Mutating a nanobody against a Streptomyces DUF3515 protein

The target is a DUF3515 family protein from Streptomyces, or possibly one domain of it: MGGTADARPEPDPSGEEARHCRALHVALPDVVNGAKRRAGGRGSEFSASWGRPSVVLRCGVGRPLVAAEGHKSYDPYAPTVEIDDVEWLLEPQRDGSVRCTTSKRRAWVEVTVPKEYMGEAGGISLLTDLADAVKKTVPFGYI

The starting nanobody, numbered sequentially along its chain, is: DVQLVESGGGLVQPGGSLRLSCAASESSISGYEMAWYRQGPGEQRELVAVISSRGINMYADSVKGRFTISRDNAKNMVYLLMSNLRPEDTAVYYCNRLLREPWGQGTQVTVSS

Predicted starting complex, target first:
Amino acid sequence: MGGTADARPEPDPSGEEARHCRALHVALPDVVNGAKRRAGGRGSEFSASWGRPSVVLRCGVGRPLVAAEGHKSYDPYAPTVEIDDVEWLLEPQRDGSVRCTTSKRRAWVEVTVPKEYMGEAGGISLLTDLADAVKKTVPFGYI
Amino acid sequence: DVQLVESGGGLVQPGGSLRLSCAASESSISGYEMAWYRQGPGEQRELVAVISSRGINMYADSVKGRFTISRDNAKNMVYLLMSNLRPEDTAVYYCNRLLREPWGQGTQVTVSS
């Protein structure tokens, strides 16, 4: 039962977003929060992970519902922060992890920080290790 | 388990500065990401700034370049230095661990001429 922490299907972006996500996949660092990137399987050009438990990146995930105007889950006060010129929407999950999704960029890049990393193990500040890759490959804009 | 008390608020003119303090007791804040939030009149609480245990500072776009978050783990304190204050910064400011409840009483900041 692979992906028990994330049962969602592999991202399937198209067009411009897919091109940005493929470029991001190539640009991703070998190390995040001191942990090595894990080997990906076939067809995993839109995801990456580091360490155990894993920090998981998924590119092309679609607009988070809390950011979808008109949706019942829309929350204009959803917390966002900017780290090294990359803005992230923060969504705490029921299991204690935090799902962080880029905003104001031309691809929806989601990074899930497992609960084990909250606090002394780096927290959401580990996103600084991904900032250069995102900036180089996923330009400002709206989808 | 940690108890947090905010202080340092007050009335200030536009363009002014204030330093808010967050005193923690009962437990150490070292090792946790700490945050400042604010809630303006008729608004919901919003995240303002975060400081990691490793000293990485993160800010909401609306305050970037004007606010500085800092911490002193030996004194169990978190600070928010607010500069170039604007009327829209008027709010009750709260300190907490990032994305955690419950909330303290906060400290009122009013920016008015």
């Amino acid at each position: 039962m692979g992906g028990t922490a994330d049962a969602r299907p592999e991202p399937d972006p198209s067009g411009e977003e897919a091109r940005h996500c493929r470029a991001l996949h190539v640009a991703l660092p070998d190390v995040v929060n001191g942990a090595k990137r894990r080997a990906g399987g076939r067809g995993s050009e839109f995801s990456a992970s580091w360490g155990r438990p894993s920090v998981v990146l998924r590119c092309g995930v679609g607009r988070p519902l809390v950011a979808a105007e008109g949706h019942k889950s829309y929350d204009p006060y959803a917390p966002t922060v900017e780290i090294d010129d990359v803005e992230w929407l923060l969504e705490p999950q029921r299991d204690g992890s935090v799902r962080c999704t880029t905003s104001k960029r031309r691809a929806w890049v989601e990074v899930t920080v497992p609960k084990e990393y909250m606090g002394e193990a780096g927290g959401i500040s580990l996103l600084t290790d991904l900032a250069d890759a995102v900036k180089k490959t996923v330009p400002f804009g709206y989808i | 388990d940690v108890q947090l008390v905010e202080s340092g608020g007050g009335l200030v003119q536009p363009g002014g500065s204030l330093r808010l303090s967050c005193a923690a007791s009962e437990s150490s804040i070292s090792g946790y990401e700490m945050a400042w939030y604010r809630q303006g009149p008729g608004e919901q609480r919003e995240l303002v700034a975060v400081i990691s245990s490793r000293g990485i500072n993160m800010y909401a776009d609306s305050v970037k370049g004007r606010f500085t978050i800092s911490r002193d783990n030996a004194k169990n304190m978190v600070y928010l230095l607010m500069s170039n204050l604007r009327p829209e910064d008027t709010a009750v400011y709260y300190c907490n661990r990032l994305l955690r409840e419950p909330w303290g009483q906060g400290t009122q900041v009013t920016v008015s001429s």

All structures and outcomes here are computed predictions, with no experimental check.

What does Val50→Pro do in the binder's CDR2, where valine only grazes target Val81? The mutant comes out behind the starting design in the prediction, so that design remains the reference, the best so far. Proline makes no lasting contact and the binder shifts. Its Gln44 and Leu47 gain contacts with target Ala78, Thr80 and Leu90, but its Glu33 loses contact with target Gly123 and its hydrogen bonds to the backbone of Ile124 and Ser125. Proline's rigid ring and missing amide hydrogen probably distort the binder's strand.

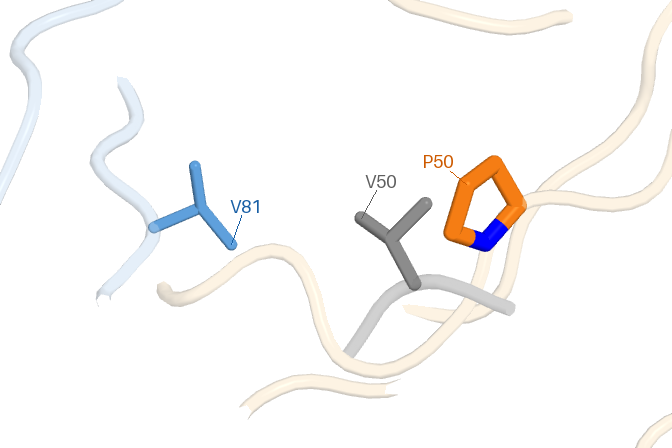
Val50→Pro near target Val81, with the old side chain gray, the new one orange and target residues blue. Dashes in these pictures mark polar contacts in a single prediction; the description keeps to bonds found in a majority of the models.

Ser52, also in CDR2, just brushes target Ser125. How does Ser52→Arg fare? It underperforms badly in silico and is dropped. The binder can no longer be placed reliably, so there are no new contacts to read. A long, charged side chain may simply not fit here.

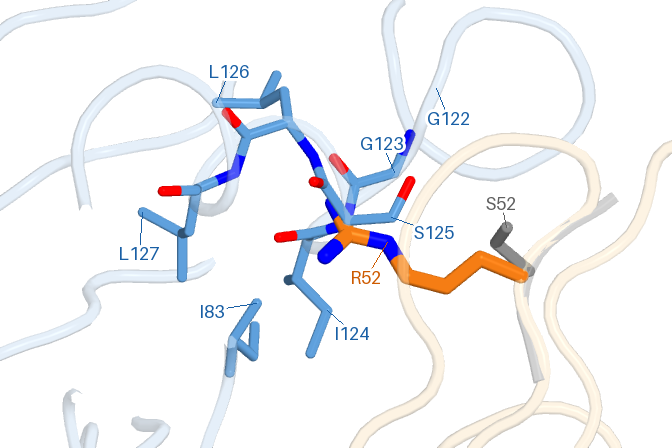
Ser52→Arg laid onto the reference pose, near target Ile83 and Gly122 through Leu127.

In CDR1, Gly31 forms a backbone-to-backbone hydrogen bond with target Glu120. What follows from Gly31→Arg? The mutant comes out ahead in the prediction and becomes the reference. The backbone bond survives, while arginine lies against Glu120 and forms a salt bridge with it. The gain likely comes from adding a complementary charge without giving up the existing bond.

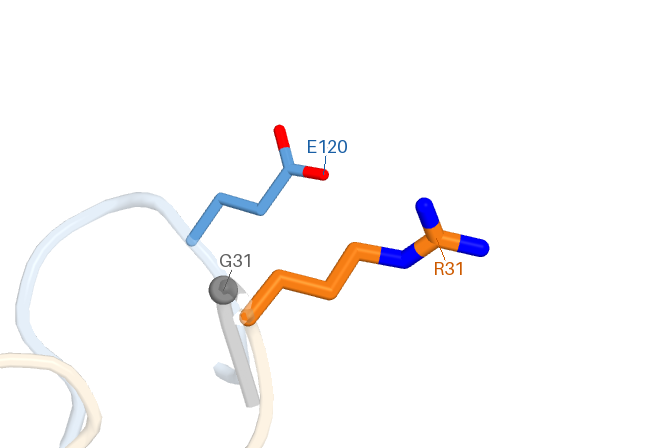
Gly31→Arg beside target Glu120.

What about Ser52→Thr, at the serine that lightly touches target Ser125? This mutant underperforms the reference in silico and is set aside. Threonine rests against Ser125, but binder Glu33 loses its hydrogen bond to that residue's backbone. Even one added methyl group seems enough to disturb a neighboring interaction.

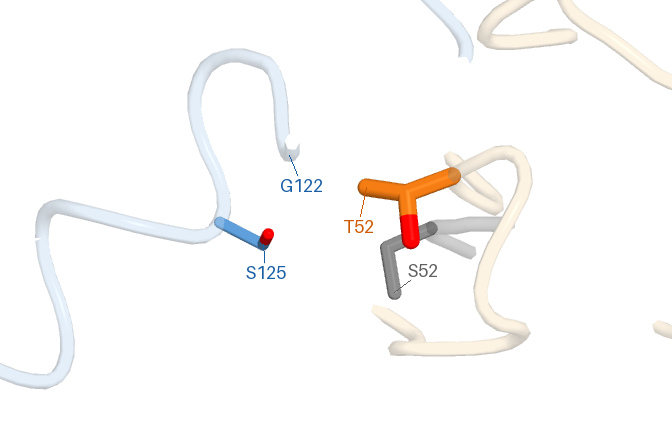
Ser52→Thr with target Gly122 and Ser125.

The next round tests Asn57→Arg in CDR2, where asparagine has only a glancing contact with target Glu82. How does it compare? It outperforms the reference in silico and is carried forward alongside Arg31. Arginine has no steady partner on the target, so the contacts do not explain the gain. Longer-range attraction to the acidic surface around Glu82 is one possibility.

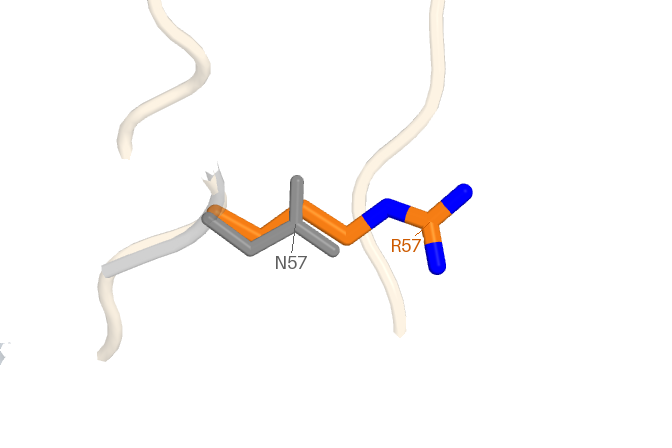
Asn57→Arg, with no target residue close enough to be drawn.

Ile56 in CDR2 lies against target Ser125 and Thr128, both in a helix. What is the effect of Ile56→Thr? The prediction puts it behind the reference, and isoleucine stays. Threonine still touches Ser125 but no longer Thr128. Being smaller and more polar, it probably covers the helix less well.

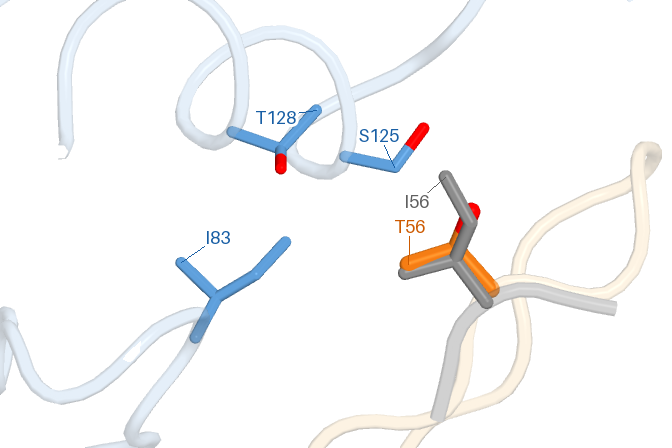
Ile56→Thr near target Ile83, Ser125 and Thr128.

Glu33 in CDR1 sits against target Gly123 and Ile124 and hydrogen-bonds to the backbone of Ile124 and Ser125. What happens with Glu33→Asp? The mutant comes out far behind in the prediction, with no dependable binding pose, and is discarded. Backbone amides at the start of a helix are good partners for a carboxylate. Aspartate keeps the charge but is one carbon shorter, and presumably cannot reach them.

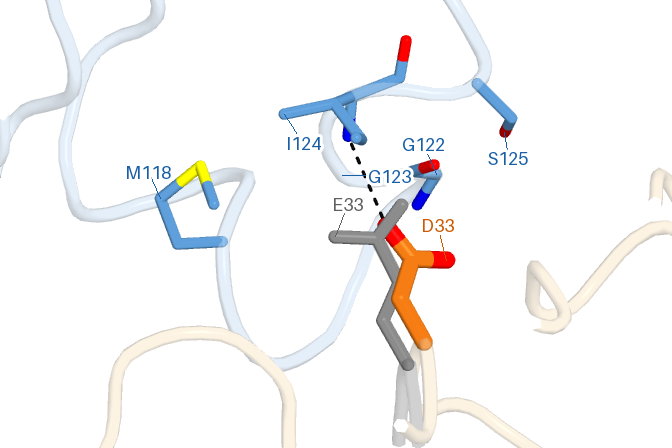
Glu33→Asp near target Met118 and Gly122 through Ser125.

How does Glu33→Tyr do in place of the glutamate that bonds to the backbone of target Ile124 and Ser125? It underperforms by a wide margin in silico, and the reference stands. The binder's placement is again uncertain. Tyrosine has length and a hydroxyl, but its bulky, neutral ring is probably a poor substitute for a carboxylate.

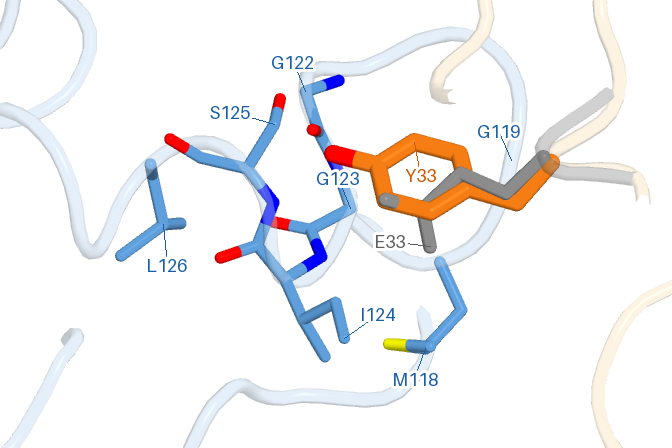
Glu33→Tyr laid onto the reference pose, near target Met118, Gly119 and Gly122 through Leu126.

Tyr59 in CDR2 pairs its backbone with that of Glu82, in a target strand. Where does Tyr59→Arg land? It comes out behind in the prediction and is not kept. The backbone hydrogen bond remains. Binder Lys64 loses its salt bridge with target Asp85, although binder Asp61 also escapes an unfavorable approach to Glu82. Arginine gains no contact of its own and may unsettle this stretch of the binder.

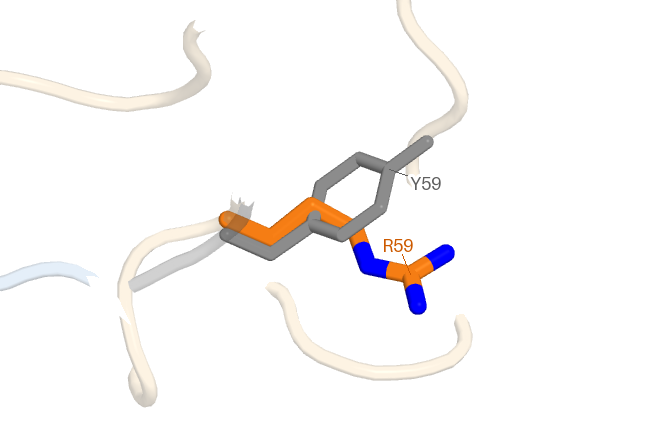
Tyr59→Arg, with no target residue near enough to be shown.

And Tyr59→His, at the same backbone link to target Glu82? Histidine underperforms in silico, so tyrosine is retained. The hydrogen bond persists and the other contacts are unchanged, leaving the decline unexplained. Since both replacements keep that bond, tyrosine's ring may matter mainly for supporting the binder's own structure.

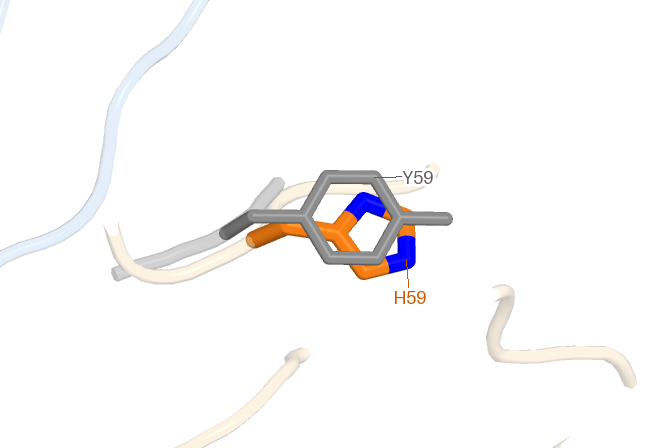
Tyr59→His, with no target residue within drawing distance.

In CDR3, binder Leu98 makes a hydrophobic contact with target Ile124. What does Leu98→Tyr bring? The mutant comes out well behind the reference in the prediction and is dropped. No trustworthy pose emerges. A longer, rigid side chain with a polar tip may be hard to accommodate on this nonpolar patch.

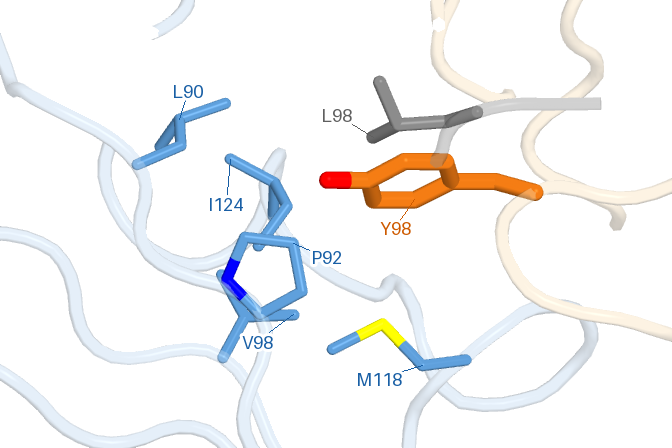
Leu98→Tyr near target Leu90, Pro92, Val98, Met118 and Ile124.

What is the result of Glu33→Phe, replacing the side chain that meets target Gly123, Ile124 and Ser125? It underperforms severely in silico, without a credible pose, and glutamate stays. Phenylalanine cannot make glutamate's hydrogen bonds, so it would likely cover the target's backbone amides while leaving them without partners.

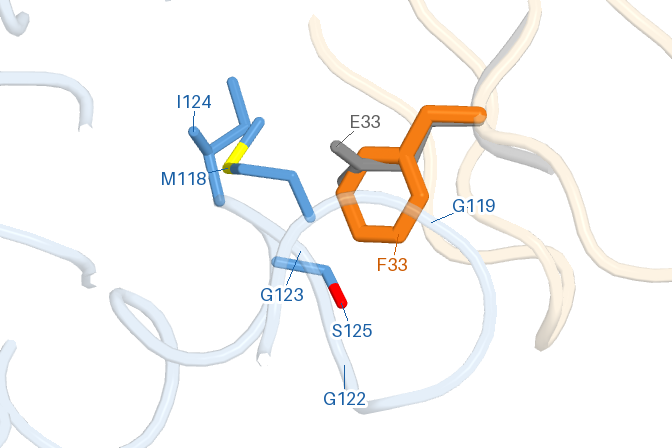
Glu33→Phe near target Met118, Gly119 and Gly122 through Ser125.

How does Ser52→Leu change things, given serine's faint contact with target Ser125? The prediction places it behind the reference, which is kept. Leucine touches target Ile83 and Ser125, binder Ser53 and Arg54 also engage Ser125, and Arg54 forms a salt bridge with target Asp129. However, binder Glu43, Leu47 and Ile56 lose contact with target Tyr77, Val81 and Ser125, respectively. All three replacements tried for Ser52 are larger and fare worse, suggesting that extra bulk here disrupts the surrounding fit.

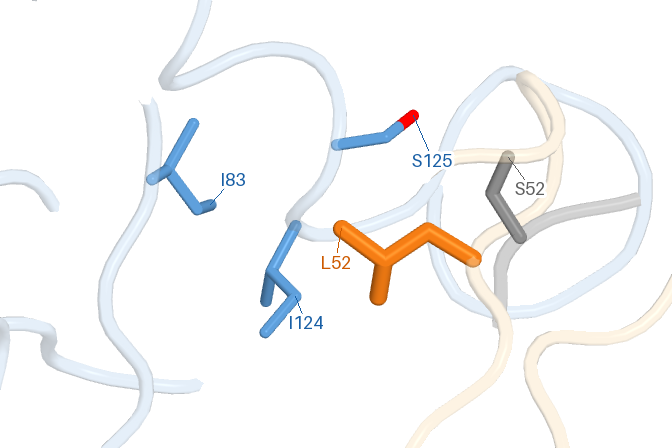
Ser52→Leu with target Ile83, Ile124 and Ser125.

Met58 in CDR2 nestles among target Val81, Ile83, Ile124 and Ser125, spanning strand and helix. What comes of Met58→Tyr? It comes out far behind in the prediction and is discarded. The complex has no reliable arrangement. Flexible methionine can probably mold itself to this largely hydrophobic site in a way that a flat ring cannot.

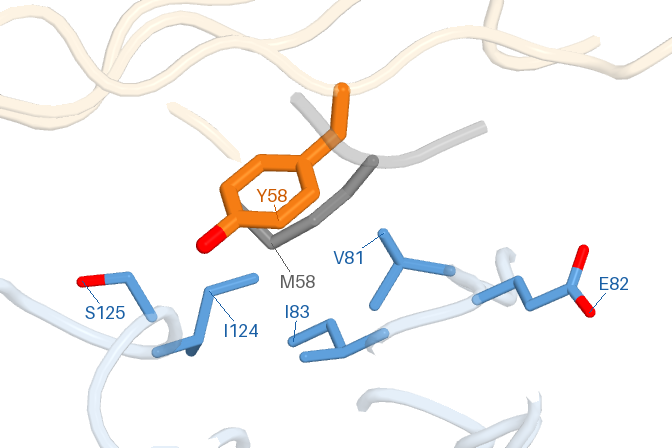
Met58→Tyr near target Val81, Glu82, Ile83, Ile124 and Ser125.

Consider Glu33→Ile, at the residue that hydrogen-bonds to the backbone of target Ile124 and Ser125. How does it perform? It underperforms heavily in silico, leaving the binder's position unresolved and the reference unchanged. Isoleucine's side chain cannot accept hydrogen bonds. With aspartate, tyrosine and phenylalanine faring similarly, the site appears to need both glutamate's carboxylate and its reach.

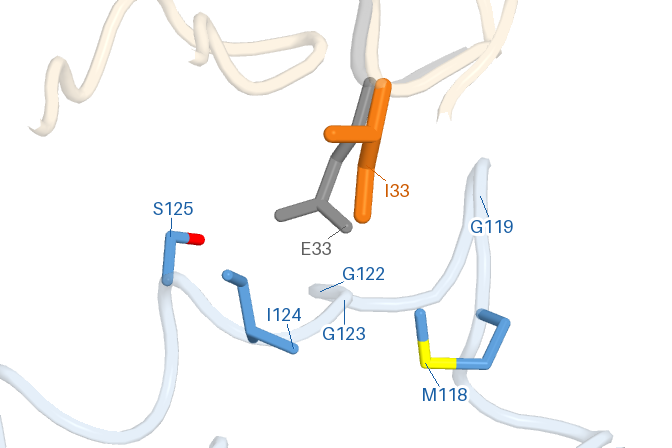
Glu33→Ile laid onto the reference pose, near target Met118, Gly119 and Gly122 through Ser125.

Leu99 in CDR3 rests on target Pro92 and Val98. What does Leu99→Phe do? It comes out far ahead in the prediction and becomes the reference. Phenylalanine keeps those contacts and extends to target Pro79 and Leu90, while binder Lys64 loses its salt bridge with target Asp85. The ring probably fills a hydrophobic patch that leucine only partly covers, outweighing the lost charge pair.

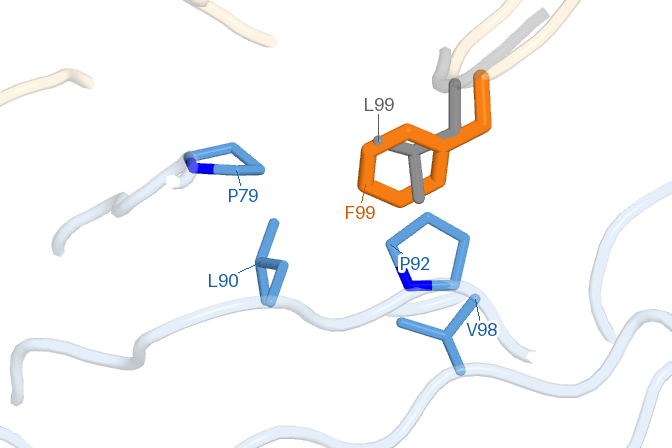
Leu99→Phe among target Pro79, Leu90, Pro92 and Val98.

The best design overall combines Gly31→Arg, Asn57→Arg and Leu99→Phe, and it far outperforms the starting design in silico, with a confidently predicted interface: DVQLVESGGGLVQPGGSLRLSCAASESSISRYEMAWYRQGPGEQRELVAVISSRGIRMYADSVKGRFTISRDNAKNMVYLLMSNLRPEDTAVYYCNRLFREPWGQGTQVTVSS

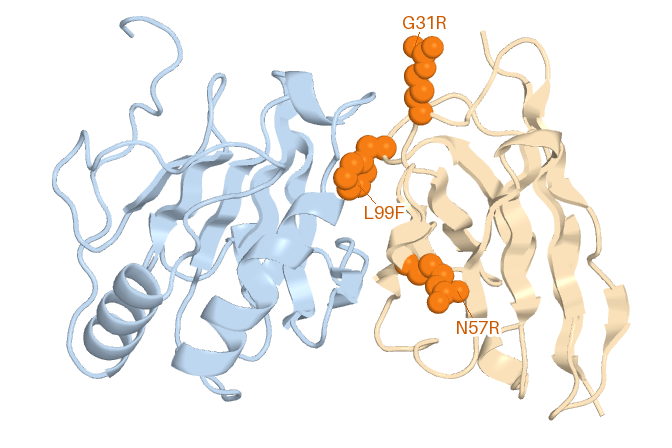
The final complex, with the target pale blue, the binder pale orange and the side chains that differ from the start as orange spheres.

For this target, the predictions favor a binder with glutamate at position 33, bonding to the backbone of target Ile124 and Ser125, and hydrophobic side chains fitted to the surface alongside. Binder Met58 lies among target Val81, Ile83 and Ile124, binder Leu98 meets target Ile124, and binder Phe99 covers target Pro79, Leu90, Pro92 and Val98. Isoleucine is preferred to threonine at binder position 56, although in the final complex it touches only target Ser125.

Around this core, the predictions favor arginine at binder position 31, opposite target Glu120, and, for less clear reasons, arginine at 57 and tyrosine at 59, whose backbone pairs with target Glu82. The binder's framework also contributes, though it is untested by mutation: Glu43 and Gln44 touch target Tyr77, Leu47 meets target Pro79 and Val81, and Lys64 and Asp61 form salt bridges with target Glu82 and Lys104, respectively, while Asp61 remains near the like charges of Glu82 and Glu87.

The changes to avoid in the binder, on these predictions, are replacing Glu33, enlarging Ser52, putting proline at 50 and putting tyrosine at 58 or 98. Added bulk appears to pay only where the target offers room and matching chemistry.